# Side-chain swaps in a nanobody designed against ribosomal protein uL22

The target was the bacterial large ribosomal subunit protein uL22.

Target sequence: MESTAHLRHLRMSPRKLSLVAALIRGKPVEAALNILKFTPRAAARPVEKLIKSAVANATDLSKGQVDVDTLYVKTISVDQAATQRRFMPRAMGRATPIQKKSAHVHVVLAEAKK

Starting nanobody (numbered sequentially, not by an antibody scheme): QVQLVETGGGLVQPGGSLRLSCTASGFTFREYFMNWVRQAPGKGLEWLSLIMPGYDVASYADSVKGRFTISRDNAKNTLYLQMNSLQPDDTAVYFCARDAGGPFNFDDDEPDHWGQGTQVTVSS

Predicted complex (target, then binder):
């Protein structure tokens, strides 16, 4: 069985979130949550909440029968949200960042075999 | 004062390899996301790679994925870019760049400091 969860329009860098995603991709949920707990700054908290939401969805889909200890992060992907701004290079004059970037994060949990 | 000094550029033949170094000072290097960026002649800035503080996890632009490897040595305050299978269109000035927003910042992905750059020329 598989469960999903989504975060939309998270006001964080898609590139940096992709690194966090890479840390936890393929890991058992317990290991992923531990990695996120010890990642500095609160950037990991939205991803932690996302994983917990997917676990809750798995529990609902299985009517409480899923063994949470067998769940792992099958897929986690980070996509850039609709609005993107670029900083101005120095050759084009001194620039202020125009806008913070946003990301969409999608996770799929699955049961590990055996 | 924040300073970033790139070295290791030079002339290399196509298919060759080169390792760039960037020595950092004036900030707590190990706590910052660090980038490599390049600018080819007559072109804009091209982001190449980003490395996370505290972990050996990095992201790459599609144009260099599989050929370039970013790494860091926090004890030496040094960022590296190993470049393999170089081609003429890799010719550019390569910049080491510190990410903005302070230590462990996930909110921004825009650099706030660059070095002067080091020239890499790939030519027969």
């Amino acid at each position: 069985m598989e469960s999903t969860a989504h975060l939309r329009h998270l006001r964080m860098s898609p590139r940096k979130l992709s690194l966090v995603a890479a840390l936890i991709r393929g890991k058992p949920v317990e290991a992923a949550l531990n990695i996120l707990k010890f990642t500095p700054r609160a950037a990991a908290r939205p991803v932690e909440k996302l994983i917990k939401s997917a676990v809750a969805n798995a529990t609902d889909l299985s009517k409480g029968q899923v063994d949470v200890d067998t769940l792992y992060v099958k897929t986690i992907s980070v996509d850039q949200a609709a609005t993107q701004r670029r900083f101005m290079p120095r050759a084009m004059g001194r620039a202020t960042p125009i806008q913070k970037k946003s990301a969409h994060v999608h996770v799929v949990l699955a049961e590990a075999k055996k | 004062q924040v300073q970033l000094v790139e070295t290791g550029g030079g002339l290399v033949q196509p298919g060759g390899s080169l390792r760039l170094s960037c020595t950092a000072s004036g900030f707590t290097f190990r706590e910052y996301f660090m980038n490599w960026v390049r600018q080819a002649p007559g072109k804009g800035l091209e982001w190449l790679s980003l490395i996370m503080p505290g972990y050996d996890v990095a992201s790459y632009a599609d144009s260099v994925k599989g050929r370039f490897t970013i790494s860091r040595d926090n004890a030496k305050n040094t960022l590296y870019l190993q470049m393999n299978s170089l081609q003429p269109d890799d010719t550019a000035v390569y910049f080491c760049a510190r990410d903005a927003g302070g230590p462990f910042n996930f909110d921004d992905d825009e650099p706030d400091h660059w070095g002067q750059g080091t020239q890499v020329t790939v030519s027969s």

All structures and effects on binding were predicted computationally, and none was measured.

## Design 1: Ser59Val

Once Ser59Val was introduced into CDR2, the nanobody was predicted to bind about as tightly as the starting sequence, which remained the reference. Ser59 had rested against target Leu19. The variant could not be placed reliably on the target, so the valine's contacts were unknown.

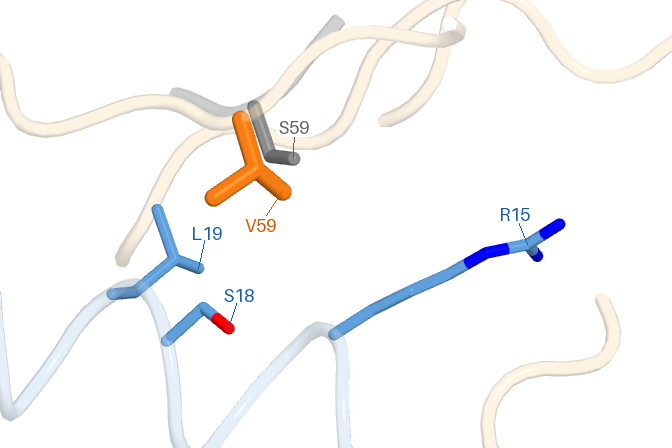
Ser59Val near target Arg15, Ser18 and Leu19, with the old side chain in gray, the new one in orange and target residues in blue. These views use one predicted model apiece and draw its polar contacts as dashes; only those that persist from model to model count as bonds in the text.

## Design 2: Asp99Trp

For the binder carrying Asp99Trp in CDR3, modelled association was disfavored relative to the reference. Asp99 had formed a salt bridge with target Lys16. No dependable pose emerged, but a bulky, neutral indole cannot keep that charge pair, which probably contributed to the loss.

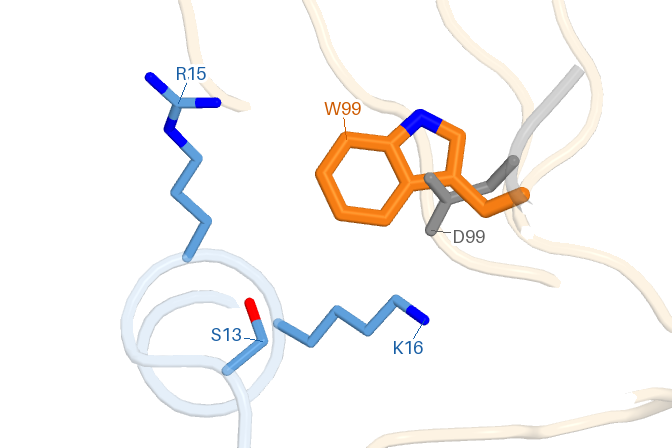
Asp99Trp with target Ser13, Arg15 and Lys16.

## Design 3: Asp107Gly

Predicted affinity for the Asp107Gly variant stayed about the same, and this CDR3 swap was not kept. Asp107 had only grazed target Arg11, Met12, Ser13 and Lys100. Gly107 made a backbone hydrogen bond to target Lys16, but binder Pro103 lost its backbone hydrogen bond to target Arg41, and binder Asp108 its salt bridge to target Lys100. These changes may have cancelled out.

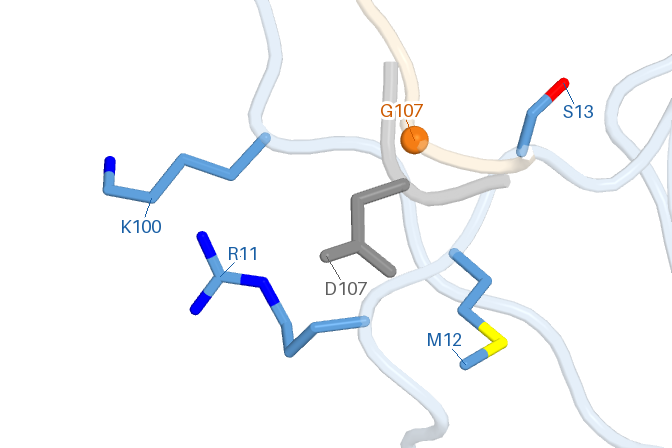
Asp107Gly with target Arg11, Met12, Ser13 and Lys100.

## Design 4: Asp99Tyr + Gly102His

Once Asp99Tyr + Gly102His was made in CDR3, the binder was expected to grip the target more loosely than the reference did. Asp99 had paired with target Lys16, while Gly102 had brushed target Arg41. The variant's placement was uncertain. Removal of the acid was a plausible cause, although the two swaps were not separated.

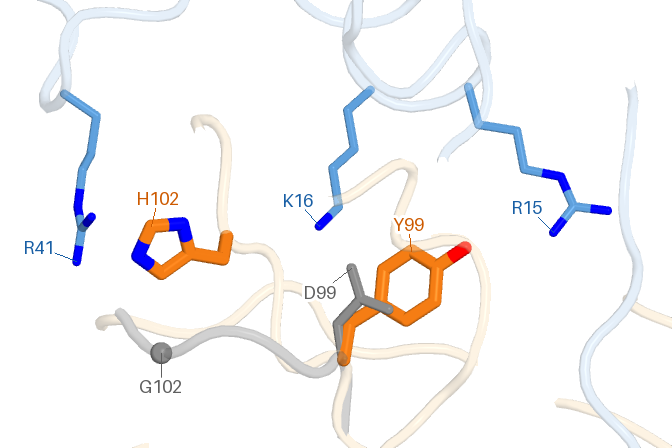
Asp99Tyr + Gly102His laid onto the earlier design's pose, with target Arg15, Lys16 and Arg41.

## Design 5: Tyr55Phe + Asp107Tyr

Owing to Tyr55Phe + Asp107Tyr, the modelled complex strengthened, and this design became the reference. In CDR2, Tyr55 had packed against target Leu23 alone, whereas Phe55 also reached Phe38 and Thr39. In CDR3, Tyr107 settled against target Met12, which the aspartate had only skimmed.

Binder Phe106 gained contact with target Pro40, while binder Ser59 lost its packing against target Leu19, and binder Pro103 its hydrogen bond to target Arg41. Better burial of nonpolar surface may explain the gain, but neither swap could be credited alone.

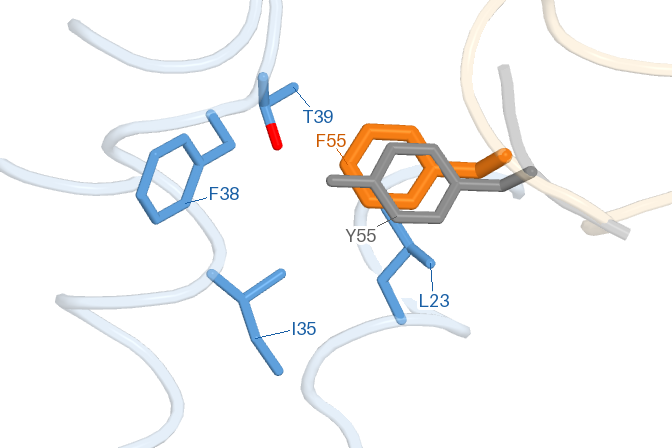
Tyr55Phe with target Leu23, Ile35, Phe38 and Thr39.

## Design 6: Phe33Asp

With Phe33Asp introduced into CDR1, the nanobody became a much weaker binder in the prediction. The Phe33 ring had lain against target Lys16, and the variant gave no trustworthy pose. Although an acid might seem a natural partner for lysine, the result suggested that covering the lysine's hydrocarbon stem mattered more here.

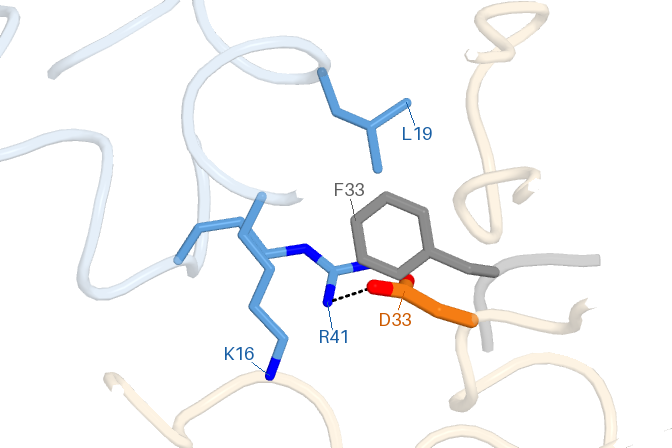
Phe33Asp with target Lys16, Leu19 and Arg41.

## Design 7: Asp99Glu

For the binder carrying Asp99Glu, computed association was favored over the reference, and the swap was carried forward. Asp99 had formed a salt bridge with target Lys16 only. Glu99 bridged both Arg15 and Lys16 on that target helix and also packed against Lys16, while binder Asp109 gained a salt bridge to Arg15. The extra methylene probably brought the carboxylate within reach of both positive charges.

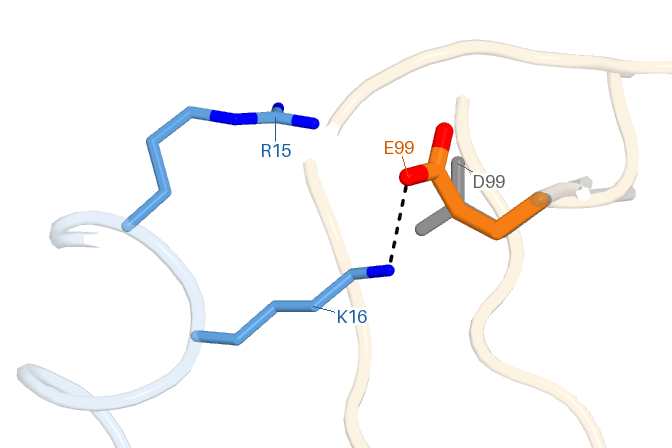
Asp99Glu with target Arg15 and Lys16.

## Design 8: Asp109His

Predicted affinity for the Asp109His variant went down. In CDR3, Asp109 had engaged the target through a hydrogen bond to Ser13, a salt bridge to Arg15 and packing against Lys101. His109 hydrogen-bonded to and leaned on Arg15 alone, and binder Phe55 lost contact with target Phe38. A largely neutral imidazole was presumably a poor substitute for an acid in this basic patch.

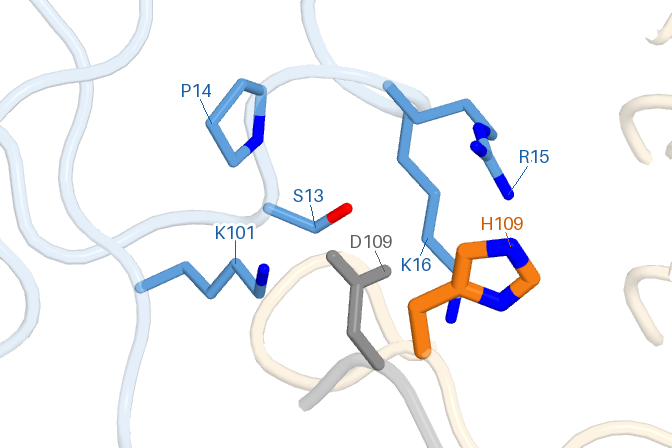
Asp109His with target Ser13, Pro14, Arg15, Lys16 and Lys101.

## Design 9: Phe29Leu

Once Phe29Leu was made in CDR1, the binder was predicted to hold the target more tightly, and it became the reference. Neither side chain touched the target consistently. Elsewhere, binder Asn35 gained a hydrogen bond to target Arg15, and binder Phe55 lost contact with target Phe38. An indirect adjustment of CDR1 was possible, but no contact at position 29 explained the gain.

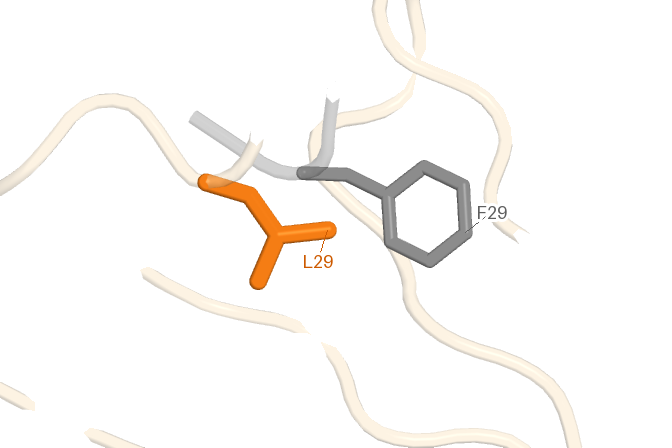
Phe29Leu, with no target residue close enough to be drawn.

## Design 10: Pro103Phe

Owing to Pro103Phe in CDR3, the predicted complex weakened. Pro103 had made no persistent contact in the reference, whereas Phe103 rested on target Pro40. Binder Trp47 also met target Arg15, and binder Tyr107 gained backbone hydrogen bonds to target Arg11 and Ser13.

However, Arg15 lost its hydrogen bond with binder Asn35 and its salt bridge with binder Glu99, and binder Met52 parted from target Val20. These losses apparently outweighed the added contacts.

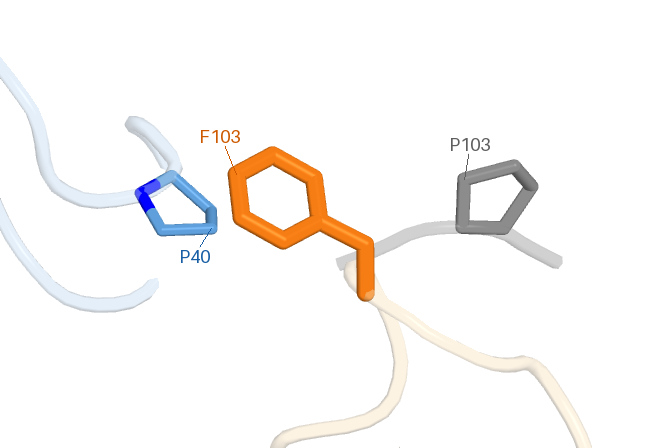
Pro103Phe with target Pro40.

## Design 11: Ser59Val

When Ser59Val was introduced into the current reference, the nanobody became a far weaker predicted binder. Ser59 had only brushed target Leu19, while Val59 packed against both Ser18 and Leu19. Target Arg15 gained contact with binder Trp47 but lost its hydrogen bond to Asn35, its salt bridge to Glu99 and its packing with Asp109, all on the binder.

The same swap had been neutral in design 1, perhaps because the starting nanobody did not have those Arg15 interactions to lose.

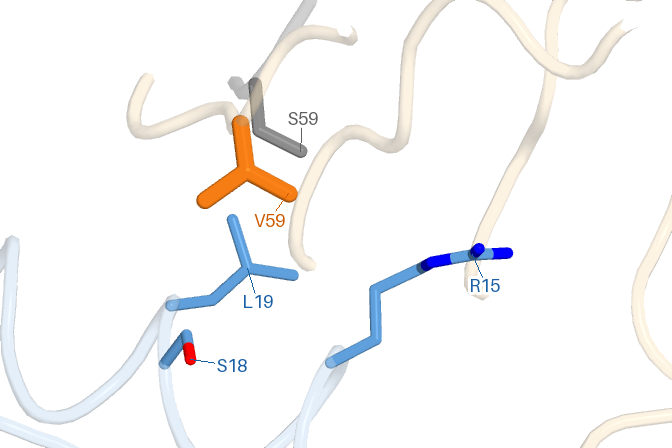
Ser59Val with target Arg15, Ser18 and Leu19.

## Design 12: Val57Phe

For the binder carrying Val57Phe in CDR2, modelled association was less favorable than for the reference. Val57 had sat against target Leu19 and Leu23, and Phe57 kept both while adding Ala22. The contacts did not explain the decline, though the ring may have been too bulky for this helical face.

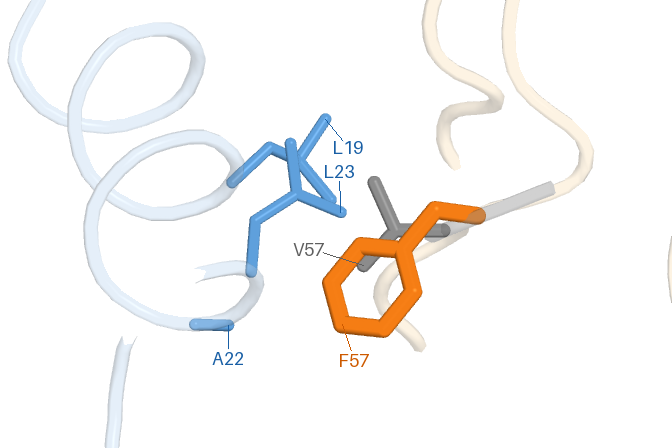
Val57Phe with target Leu19, Ala22 and Leu23.

## Design 13: Glu99Asp

Predicted affinity for the Glu99Asp variant fell. The shorter acid kept the salt bridge to target Lys16 but no longer packed against it or bridged target Arg15. Binder Asn35, Tyr107 and Asp109 lost interactions with target Arg15, Ala42 and Ser13, respectively, although binder Phe55 regained target Phe38. This reversal supported the inference from design 7 that reach mattered as well as charge.

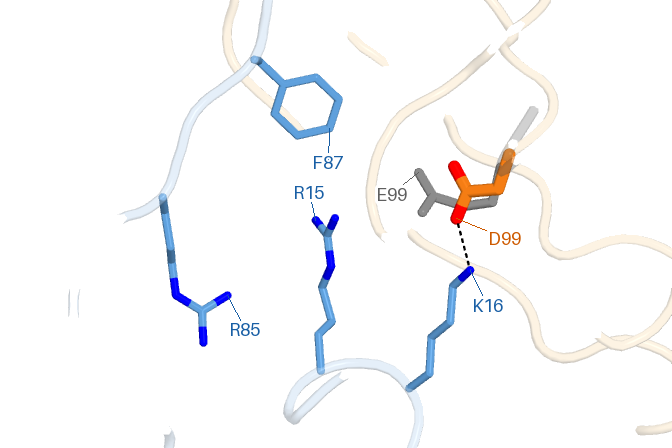
Glu99Asp with target Arg15, Lys16, Arg85 and Phe87.

## Design 14: Phe55Arg

Once Phe55Arg was made, the binder's computed grip was looser than that of the reference. Phe55 had packed against target Leu23, whereas Arg55 made only glancing contact with target Leu23, Ile35, Phe38 and Thr39. A flexible, charged side chain was probably ill suited to this mostly nonpolar patch.

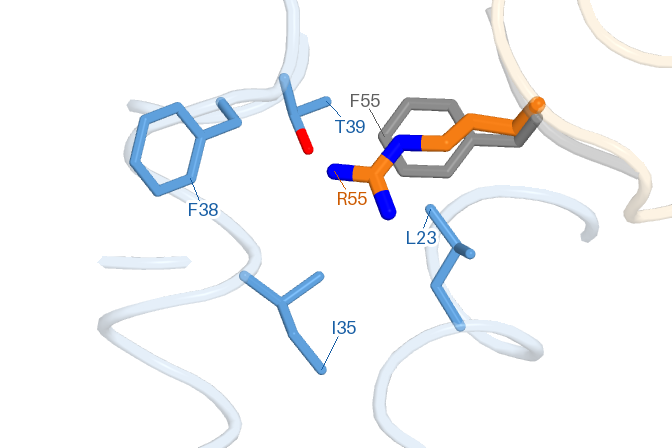
Phe55Arg with target Leu23, Ile35, Phe38 and Thr39.

## Design 15: Phe33Glu

Owing to Phe33Glu, the modelled complex weakened greatly. Phe33 had covered target Lys16 and Leu19, and the variant could not be positioned with confidence. As with aspartate in design 6, the likely cause was the replacement of nonpolar packing by a charge, which a longer side chain did not remedy.

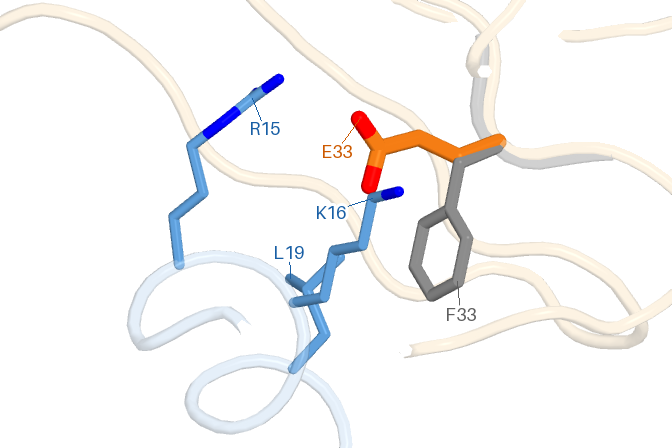
Phe33Glu laid onto the earlier design's pose, with target Arg15, Lys16 and Leu19.

## Design 16: Phe55Trp

Once Phe55Trp was introduced, the nanobody was predicted to bind more weakly than the reference. Trp55 retained the contact with target Leu23 and added Ile35, but binder Phe106 lost its packing against target Pro40. The larger ring may have shifted the binder enough to disturb CDR3.

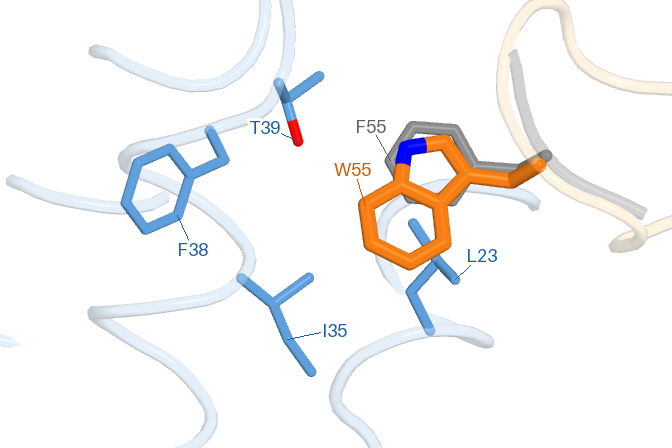
Phe55Trp with target Leu23, Ile35, Phe38 and Thr39.

## Final design and target preferences

The best binder was design 9, which carried Phe29Leu + Tyr55Phe + Asp99Glu + Asp107Tyr. Its predicted binding was far better than that of the starting nanobody, and its interface was modelled with moderate confidence.

Final sequence: QVQLVETGGGLVQPGGSLRLSCTASGFTLREYFMNWVRQAPGKGLEWLSLIMPGFDVASYADSVKGRFTISRDNAKNTLYLQMNSLQPDDTAVYFCAREAGGPFNFYDDEPDHWGQGTQVTVSS

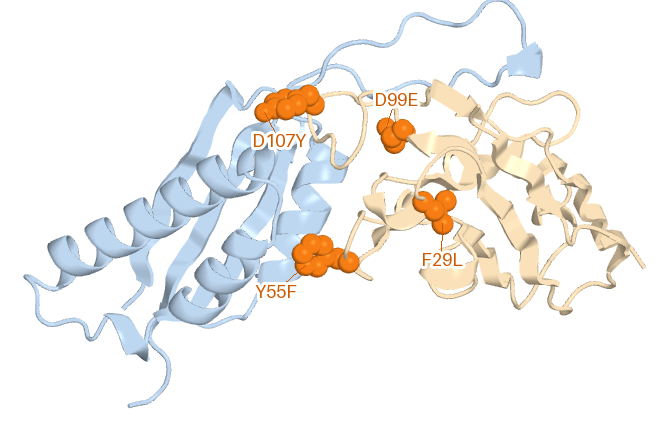
The whole final complex, with the target in pale blue, the binder in pale orange and the side chains that differ from the start as orange spheres.

The predictions favored CDR3 acids facing the target's basic residues: Glu99 against Arg15 and Lys16, Asp108 against Lys100, and Asp109 against Arg15 and Lys101. Binder Asn35 added a hydrogen bond to target Arg15, which appeared with the favorable leucine at binder position 29.

They also favored nonpolar cover for the target helix spanning Arg15 to Leu23, supplied by binder Phe33, Leu50, Met52, Phe55 and Val57. The CDR3 aromatics Phe104, Phe106 and Tyr107 covered the region around target Met12, Pro40, Ala42 and Ala43, while that loop's backbone hydrogen-bonded to target Ser13 and Lys16.

On the binder, the predictions disfavored acids at position 33, aromatic or shorter side chains at 99, histidine at 109, arginine or tryptophan at 55, and phenylalanine at 57. Phe103 and, in the improved background, Val59 were also unfavorable, as both added local packing while target Arg15 lost polar partners.